Target, a bacterial thiamine-binding protein domain-containing protein (possibly just one domain of it): MKTIAQLTYIPLETHNPREKVQDLLEHLAQFDVQIEVGYLATTIIGHPDVVFEAIQELYKIMAVESSKFRFHVELLSPEAG

Starting antibody Fv: VH: QVQLQESGPGLVKPSETLSLTCTVSGFSVSYYFWHWVRQAPGKGLEWLGVILLGSPAKYNTPFTSRLTISVDTSKNQFSLKLSSVTAADTAVYYCARLSVSTGPHWGQGTLVTVSS VL: EIVLTQSPDFQSVTPKEKVTITCRASQSVIYYLHWYQQKPDQSPKLLIKHASTLLSGIPSRFSGSGSGTDFTLTINSLEAEDAATYYCQQTWRLPYTFGQGTKLEIK

Predicted structure:
């Protein structure tokens, strides 16, 4: 069973938002998820427990690094095996 | 399951380019961060860099002028090139996926000796 | 760059004793600190992720603690098979960094 999540991070208090987005993308390296970088968003795919762990940890990282941000998460229902 | 295997010459002459390839089995090279780490004989682990297809590679600071990491999707491989090598570059080179959720995957490592 | 300093560099230990290895980070890594074991001629093996979470299949005699800048790996009752070099690693920031290593030998 795989969960698909589309992620968009919008830091609100930086004049270098592309760098901040790239820095956050690099944190995904520590999770066992498949990563697809798109033009508009990054998609992660994996076991639900790992996908939700990644989402939670990214939010915590954003909260440490920025006082204000938007984090969009769109989840697709899992495909049955 | 994921398996990584380093390949390349074990002996490189000083000032030449060290070139290694990691062959990935069990997962597509396109979808994960892939790392290179080295270990000089009797020394500790040194992280060299990482690549994710679709993003710029990142390199450890001492290597930014000499190191290139690249992906070959057709062969399901990623590669390392380190130019202008010296004896200080003699090490076991590992390719790896360094995720920690269920555990990382390391290649077995390949010794590269830089000697005239 | 986040420098990780381990202590001690080397320790010779009697079986069944408790072993403590420390790792100090030059700046906070929150809990993105991991512990590896490496035996001669082998790739590193992850023991503990996120400071304190044991990986599946790792004996319960291994434990980790700490957050921020100060971290500890504990082996509660050392066994002969635990002779190895131990490294801490941080994944809070690129470049990823490792401690210099702690070599454990059995007396």
């Amino acid at each position: 069973m795989k969960t698909i999540a589309q992620l968009t991070y919008i830091p609100l208090e930086t004049h270098n938002p592309r760098e901040k987005v790239q820095d956050l993308l690099e944190h995904l390296a520590q999770f066992d998820v498949q990563i697809e970088v798109g033009y508009l968003a990054t998609t992660i795919i994996g076991h639900p427990d790992v996908v939700f762990e990644a989402i939670q940890e990214l939010y915590k990282i954003m909260a440490v690094e920025s006082s204000k941000f938007r984090f969009h998460v769109e989840l697709l229902s899992p495909e049955a095996g | 399951q994921v398996q990584l295997q380093e390949s390349g010459p074990g002996l490189v002459k000083p000032s030449e380019t060290l070139s290694l390839t990691c062959t990935v089995s069990g997962f597509s090279v396109s979808y994960y961060f892939w790392h290179w780490v080295r270990q000089a004989p009797g020394k500790g682990l040194e992280w060299l860099g990482v690549i994710l297809l679709g993003s710029p590679a990142k390199y450890n600071t001492p290597f930014t002028s000499r190191l290139t990491i690249s992906v070959d999707t057709s062969k399901n491989q990623f590669s390392l090139k380190l130019s202008s090598v010296t004896a200080a570059d003699t090490a076991v080179y590992y390719c790896a996926r360094l995720s920690v959720s269920t555990g990382p995957h390391w290649g077995q490592g390949t010794l590269v000796t830089v000697s005239s | 760059e986040i420098v990780l300093t381990q202590s001690p560099d080397f320790q010779s230990v009697t079986p069944k004793e408790k072993v403590t290895i420390t790792c100090r980070a030059s700046q906070s890594v929150i809990y993105y600190l991991h512990w590896y074991q490496q035996k001669p001629d082998q790739s590193p093996k992850l023991l503990i992720k996120h400071a304190s979470t044991l990986l599946s299949g790792i004996p319960s005699r291994f434990s980790g603690s700490g957050s921020g800048t100060d971290f500890t790996l504990t082996i509660n009752s050392l066994e002969a098979e635990d002779a190895a070099t131990y490294y801490c690693q941080q994944t809070w920031r690129l470049p990823y960094t490792f401690g210099q290593g702690t070599k454990l030998e059995i007396k």

Antibody residues are marked VH or VL and numbered sequentially along each chain; unmarked residues belong to the target. The site ran from a helix (Q22 to Q30) through a short loop (F31 to V33) into a strand (Q34 to V37), and took in a second helical stretch from V50 to E65. In the starting model, CDR-H3 gathered around D32, CDR-H1 lay along the strand, and VL covered parts of both helices. All structures and binding outcomes here were computed, and none was measured.

## Candidate 1: VH S30A

The binder with VH S30A was predicted to be comparable to the parent sequence, meaning the best design so far. Serine and alanine alike only grazed I35 from CDR-H1, so the hydroxyl apparently contributed little. Serine stayed.

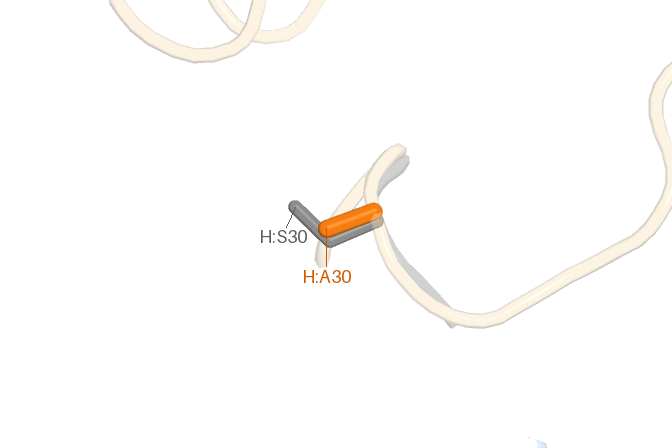
VH S30A, with the old side chain in gray and the new in orange; target residues, blue in other close-ups, were too distant to draw. Here and below, any dashes link polar atoms that lie close in one sampled model; the discussion ignores those that don't recur across predictions.

## Candidate 2: VH S99N

VH S99N was modelled as a large impairment and was dropped. In CDR-H3, the serine had nestled against Q30, F31 and D32 and hydrogen-bonded to D32. The asparagine variant could not be placed reliably on the target, so its contacts were unknown. The larger amide may have fitted poorly against this loop.

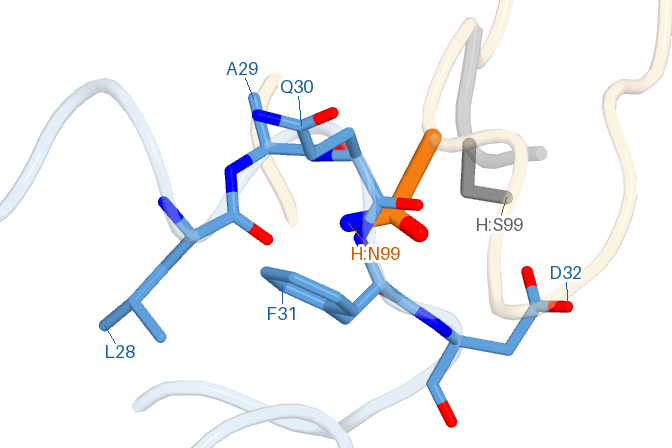
VH S99N laid onto the parent's pose, with target L28, A29, Q30, F31 and D32.

## Candidate 3: VH S99T

With VH S99T, the antibody was predicted to bind more readily, and this became the parent sequence. Threonine kept the packing against Q30, F31 and D32 and the hydrogen bond to D32. Since the partners were unchanged, the gain may have come from the added methyl filling space, or from beta branching steadying CDR-H3.

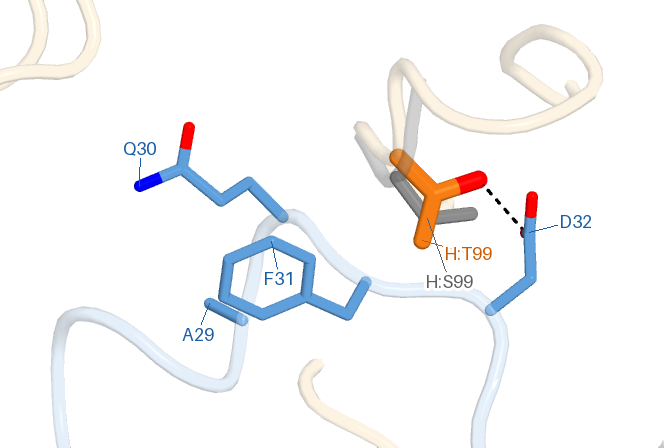
VH S99T beside target A29, Q30, F31 and D32.

## Candidate 4: VH S55R

VH S55R was computed to be favorable and was carried forward. The CDR-H2 serine had scarcely reached Q22, L25 and V37, whereas arginine rested against L25. Its long aliphatic stem plausibly suited that hydrophobic surface. A salt bridge also appeared elsewhere, between VL K49 and E53, so the benefit may not have been entirely local.

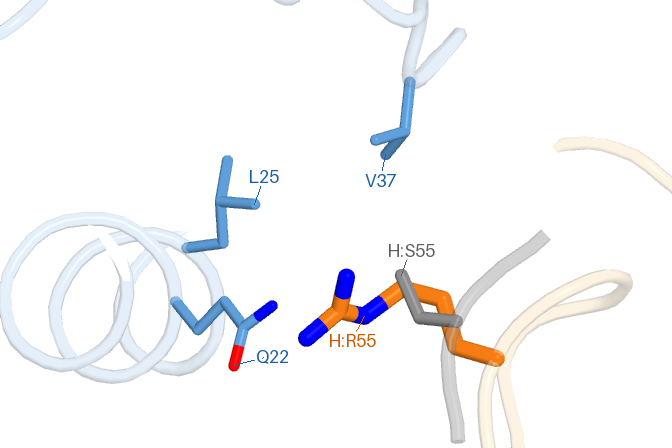
VH S55R beside target Q22, L25 and V37.

## Candidate 5: VH Y32Q

The binder with VH Y32Q was a stronger predicted hit than the parent sequence and took its place. Tyrosine had leaned on V33 and Q34 from CDR-H1, while glutamine hydrogen-bonded to the backbone of F31 and V33. A flexible amide probably matched the loop's exposed peptide groups better than a ring did. In addition, VH F27 now met Q34, VL T91 packed against Q30, and the VH S101 backbone bonded to D32.

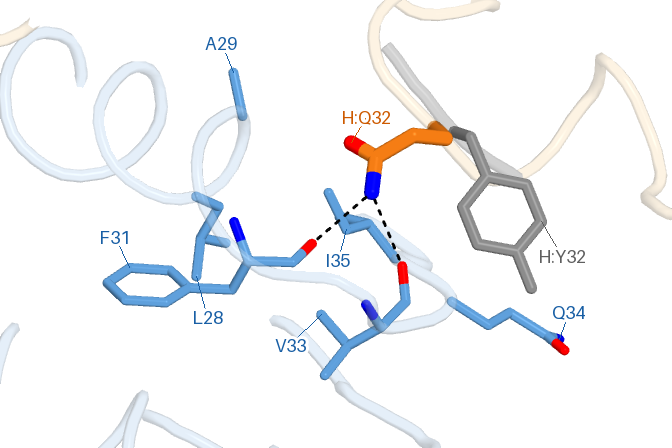
VH Y32Q with target L28, A29, F31, V33, Q34 and I35.

## Candidate 6: VH T102K

VH T102K came out of the modelling as a probable wash, so threonine stayed. Lysine preserved this CDR-H3 position's backbone hydrogen bond to D32, but traded the side-chain bond for contact with V50. A positive charge near the aspartate did not produce a new salt bridge.

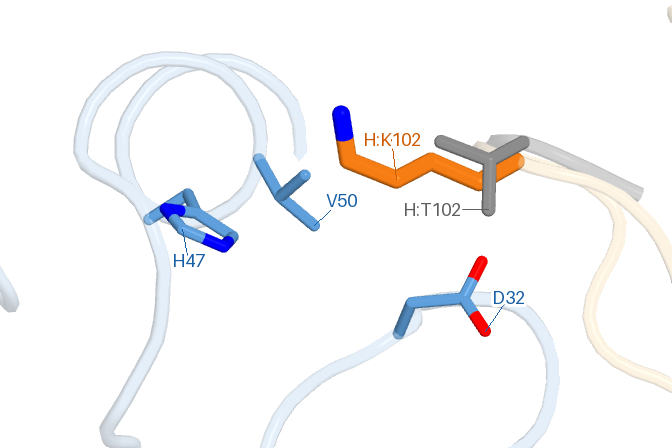
VH T102K near target D32, H47 and V50.

## Candidate 7: VL Y31Q

Carrying VL Y31Q, the antibody was expected to bind much as before, and the replacement was not kept. The CDR-L1 tyrosine had packed against and hydrogen-bonded to E57, while glutamine only brushed E57 and K60. Those tyrosine contacts seemed dispensable, perhaps because VL Y32 also engaged E57.

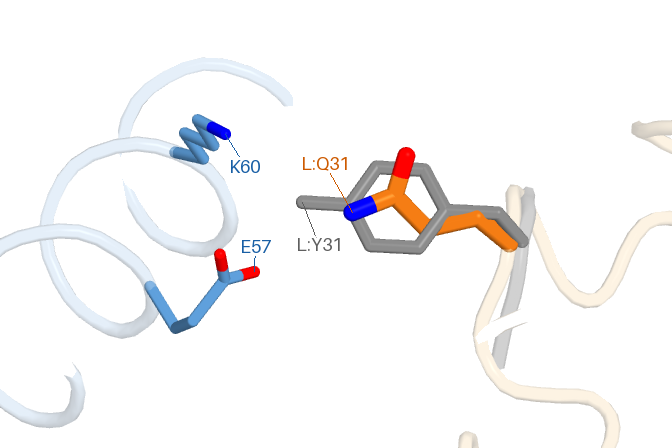
VL Y31Q near target E57 and K60.

## Candidate 8: VH S101Q

VH S101Q had no clear predicted effect, and serine remained. In CDR-H3, serine had touched D32 and shared hydrogen bonds with it. Glutamine retained those, packed against F31, V50 and E53, and bonded to E53 and the V50 backbone. The cost of ordering and desolvating a longer polar side chain may have cancelled the extra contacts.

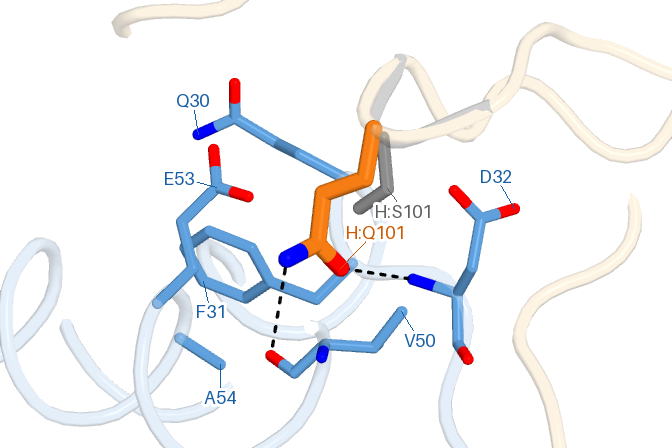
VH S101Q with target Q30, F31, D32, V50, E53 and A54.

## Candidate 9: VL L94T

The binder with VL L94T was computed to be on a par with the parent sequence, which stood. This CDR-L3 position went from packing against E26 to hydrogen-bonding with it. Glutamate offers both a carbon stem and a carboxylate, and either seemed an adequate partner.

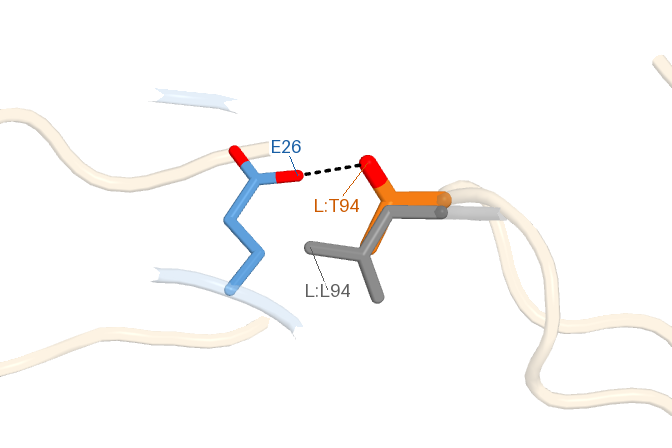
VL L94T beside target E26.

## Candidate 10: VL T91V

VL T91V was predicted to make little difference and was set aside. Valine, similar in shape but lacking the hydroxyl, still touched Q30 from CDR-L3 but lost both the side-chain and backbone hydrogen bonds to it. The VH T102 side-chain bond to D32 and the VL K49 bridge to E53 also went, while VH R55 gained contact with V37. The contacts did not explain why these losses cost so little.

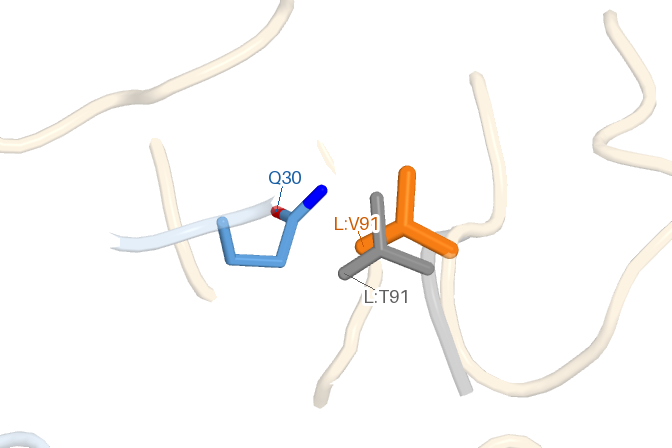
VL T91V beside target Q30.

## Candidate 11: VH G103P

With VH G103P, modelled binding stayed about the same, and glycine was retained. Glycine had just skimmed D32, and proline made no consistent target contact. Its ring seemed to rearrange CDR-H3 without net benefit. VH S101 gained a backbone bond with Q30 and contact with F31, and VH T102 settled against D32. In exchange, VH T99 and the VH S101 backbone lost bonds to D32, and VH F27 left Q34.

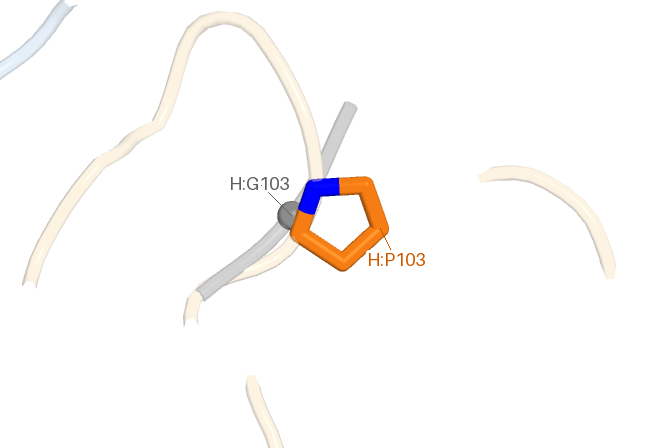
VH G103P, with no target residue near enough to draw.

## Candidate 12: VH T99R

VH T99R was strongly unfavorable in the prediction and was discarded. Arginine still lay against Q30, F31 and D32, and formed a salt bridge to D32 in place of threonine's hydrogen bond. However, VH S101 lost its hydrogen bonds with D32 and VH F33 came off L28, although VL R93 gained contact with D23. Together with the asparagine result, this suggested a tight position where a larger side chain disturbed its neighbors, even with a complementary charge.

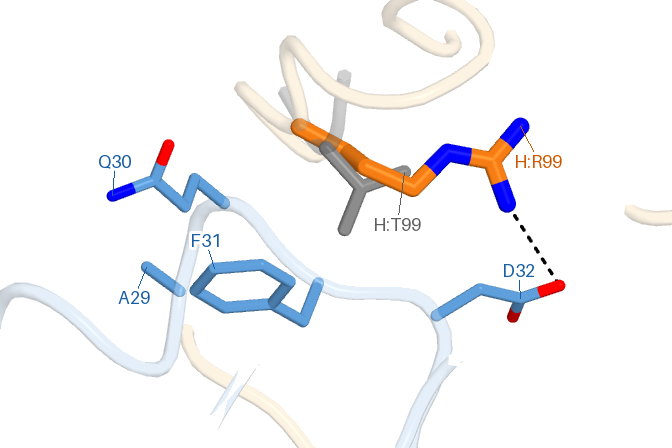
VH T99R beside target A29, Q30, F31 and D32.

## Candidate 13: VL Y96F

The binder with VL Y96F was a comparable predicted hit and did not displace the parent sequence. The CDR-L3 tyrosine had made only glancing contact with E26, A29 and Q30, while phenylalanine sat against A29. Neither the hydroxyl nor that small hydrophobic contact appeared to matter much.

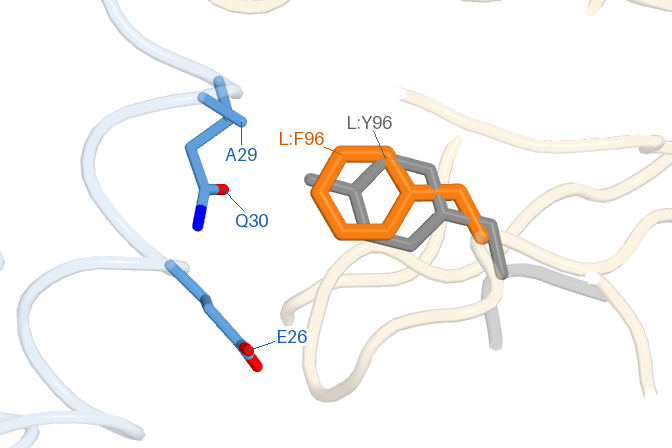
VL Y96F near target E26, A29 and Q30.

## Candidate 14: VH T102H

VH T102H was computed to be roughly neutral, so threonine again stayed. Like lysine, histidine kept the backbone hydrogen bond to D32 and lost the side-chain one. This CDR-H3 position probably contributed mainly through its backbone.

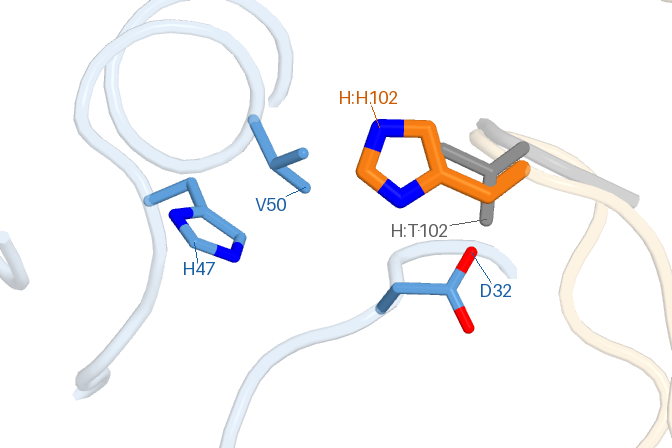
VH T102H near target D32, H47 and V50.

## Candidate 15: VH F27K

With VH F27K, the antibody was predicted to bind less readily, and phenylalanine was kept. Lysine exchanged this CDR-H1 position's packing against Q34 for a salt bridge to D32. Meanwhile, VH Q32 lost its bonds to the F31 and V33 backbone, and VH F33 lost L25. New contacts from VH Y31 to I35, VH R55 to V37 and VH R97 to D32 evidently did not compensate. The aromatic ring may have been supporting the shape of CDR-H1.

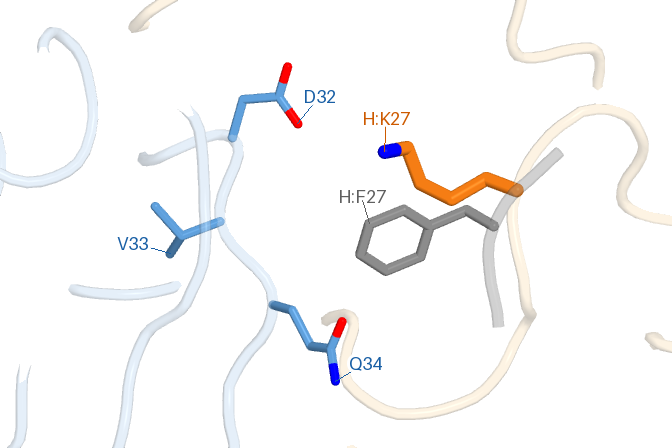
VH F27K near target D32, V33 and Q34.

## Candidate 16: VL K49R

VL K49R had no appreciable effect on predicted binding and was not adopted. Both side chains formed a salt bridge to E53 from this framework position, so either cation seemed to serve.

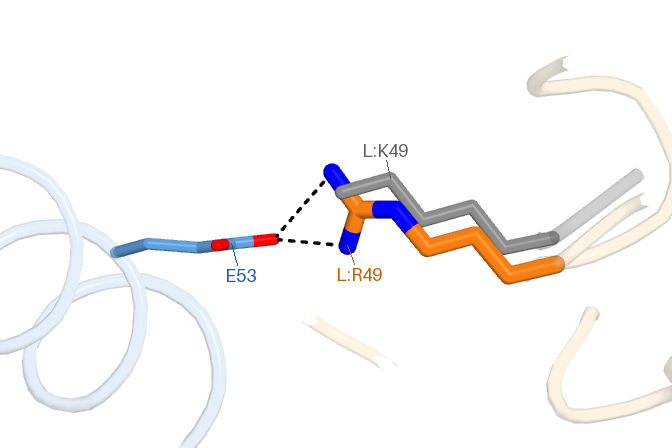
VL K49R beside target E53.

## The resulting design

The best design was candidate 5, combining VH S99T, VH S55R and VH Y32Q. It was predicted to be far better than the start, with a confidently modelled interface in which VH R55 also hydrogen-bonded to Q22.

Final sequence: VH: QVQLQESGPGLVKPSETLSLTCTVSGFSVSYQFWHWVRQAPGKGLEWLGVILLGRPAKYNTPFTSRLTISVDTSKNQFSLKLSSVTAADTAVYYCARLTVSTGPHWGQGTLVTVSS VL: EIVLTQSPDFQSVTPKEKVTITCRASQSVIYYLHWYQQKPDQSPKLLIKHASTLLSGIPSRFSGSGSGTDFTLTINSLEAEDAATYYCQQTWRLPYTFGQGTKLEIK

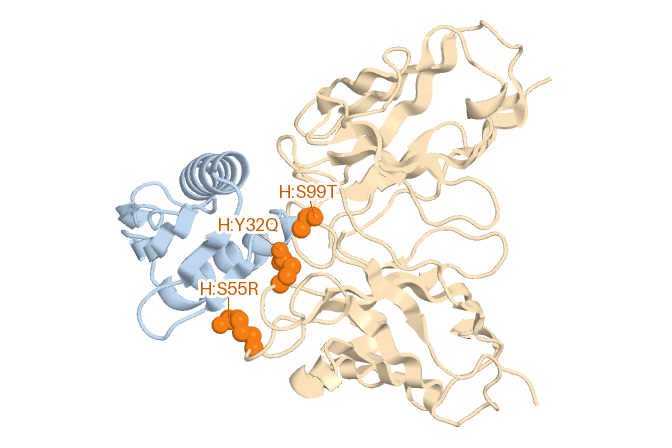
The final complex, with the target in pale blue, the antibody in pale orange and the side chains changed from the start as orange spheres.

## What the predictions favored

The modelled interface centered on Q30 through V33, with D32 held by a VH R97 salt bridge and by hydrogen bonds from VH T99, VH S101 and VH T102. The predictions favored a small hydroxyl-bearing side chain at VH 99, preferably threonine, an amide able to reach the target backbone at VH 32, and arginine's long reach toward L25 at VH 55. They also preferred the aromatic ring to lysine at VH 27.

Around that center, the aromatics VH Y31, VH F33, VL Y32 and VL W92 covered the strand and helices, while VH K58 and VL R93 paired with E26 and E65, though none of these was varied. The replacements tried in VL and at VH 30 and VH 101 to 103 were tolerated without gain. The predictions argued against enlarging VH 99 to asparagine or arginine, and against adding a salt bridge to D32 at the expense of the hydrogen bonds and packing already around it.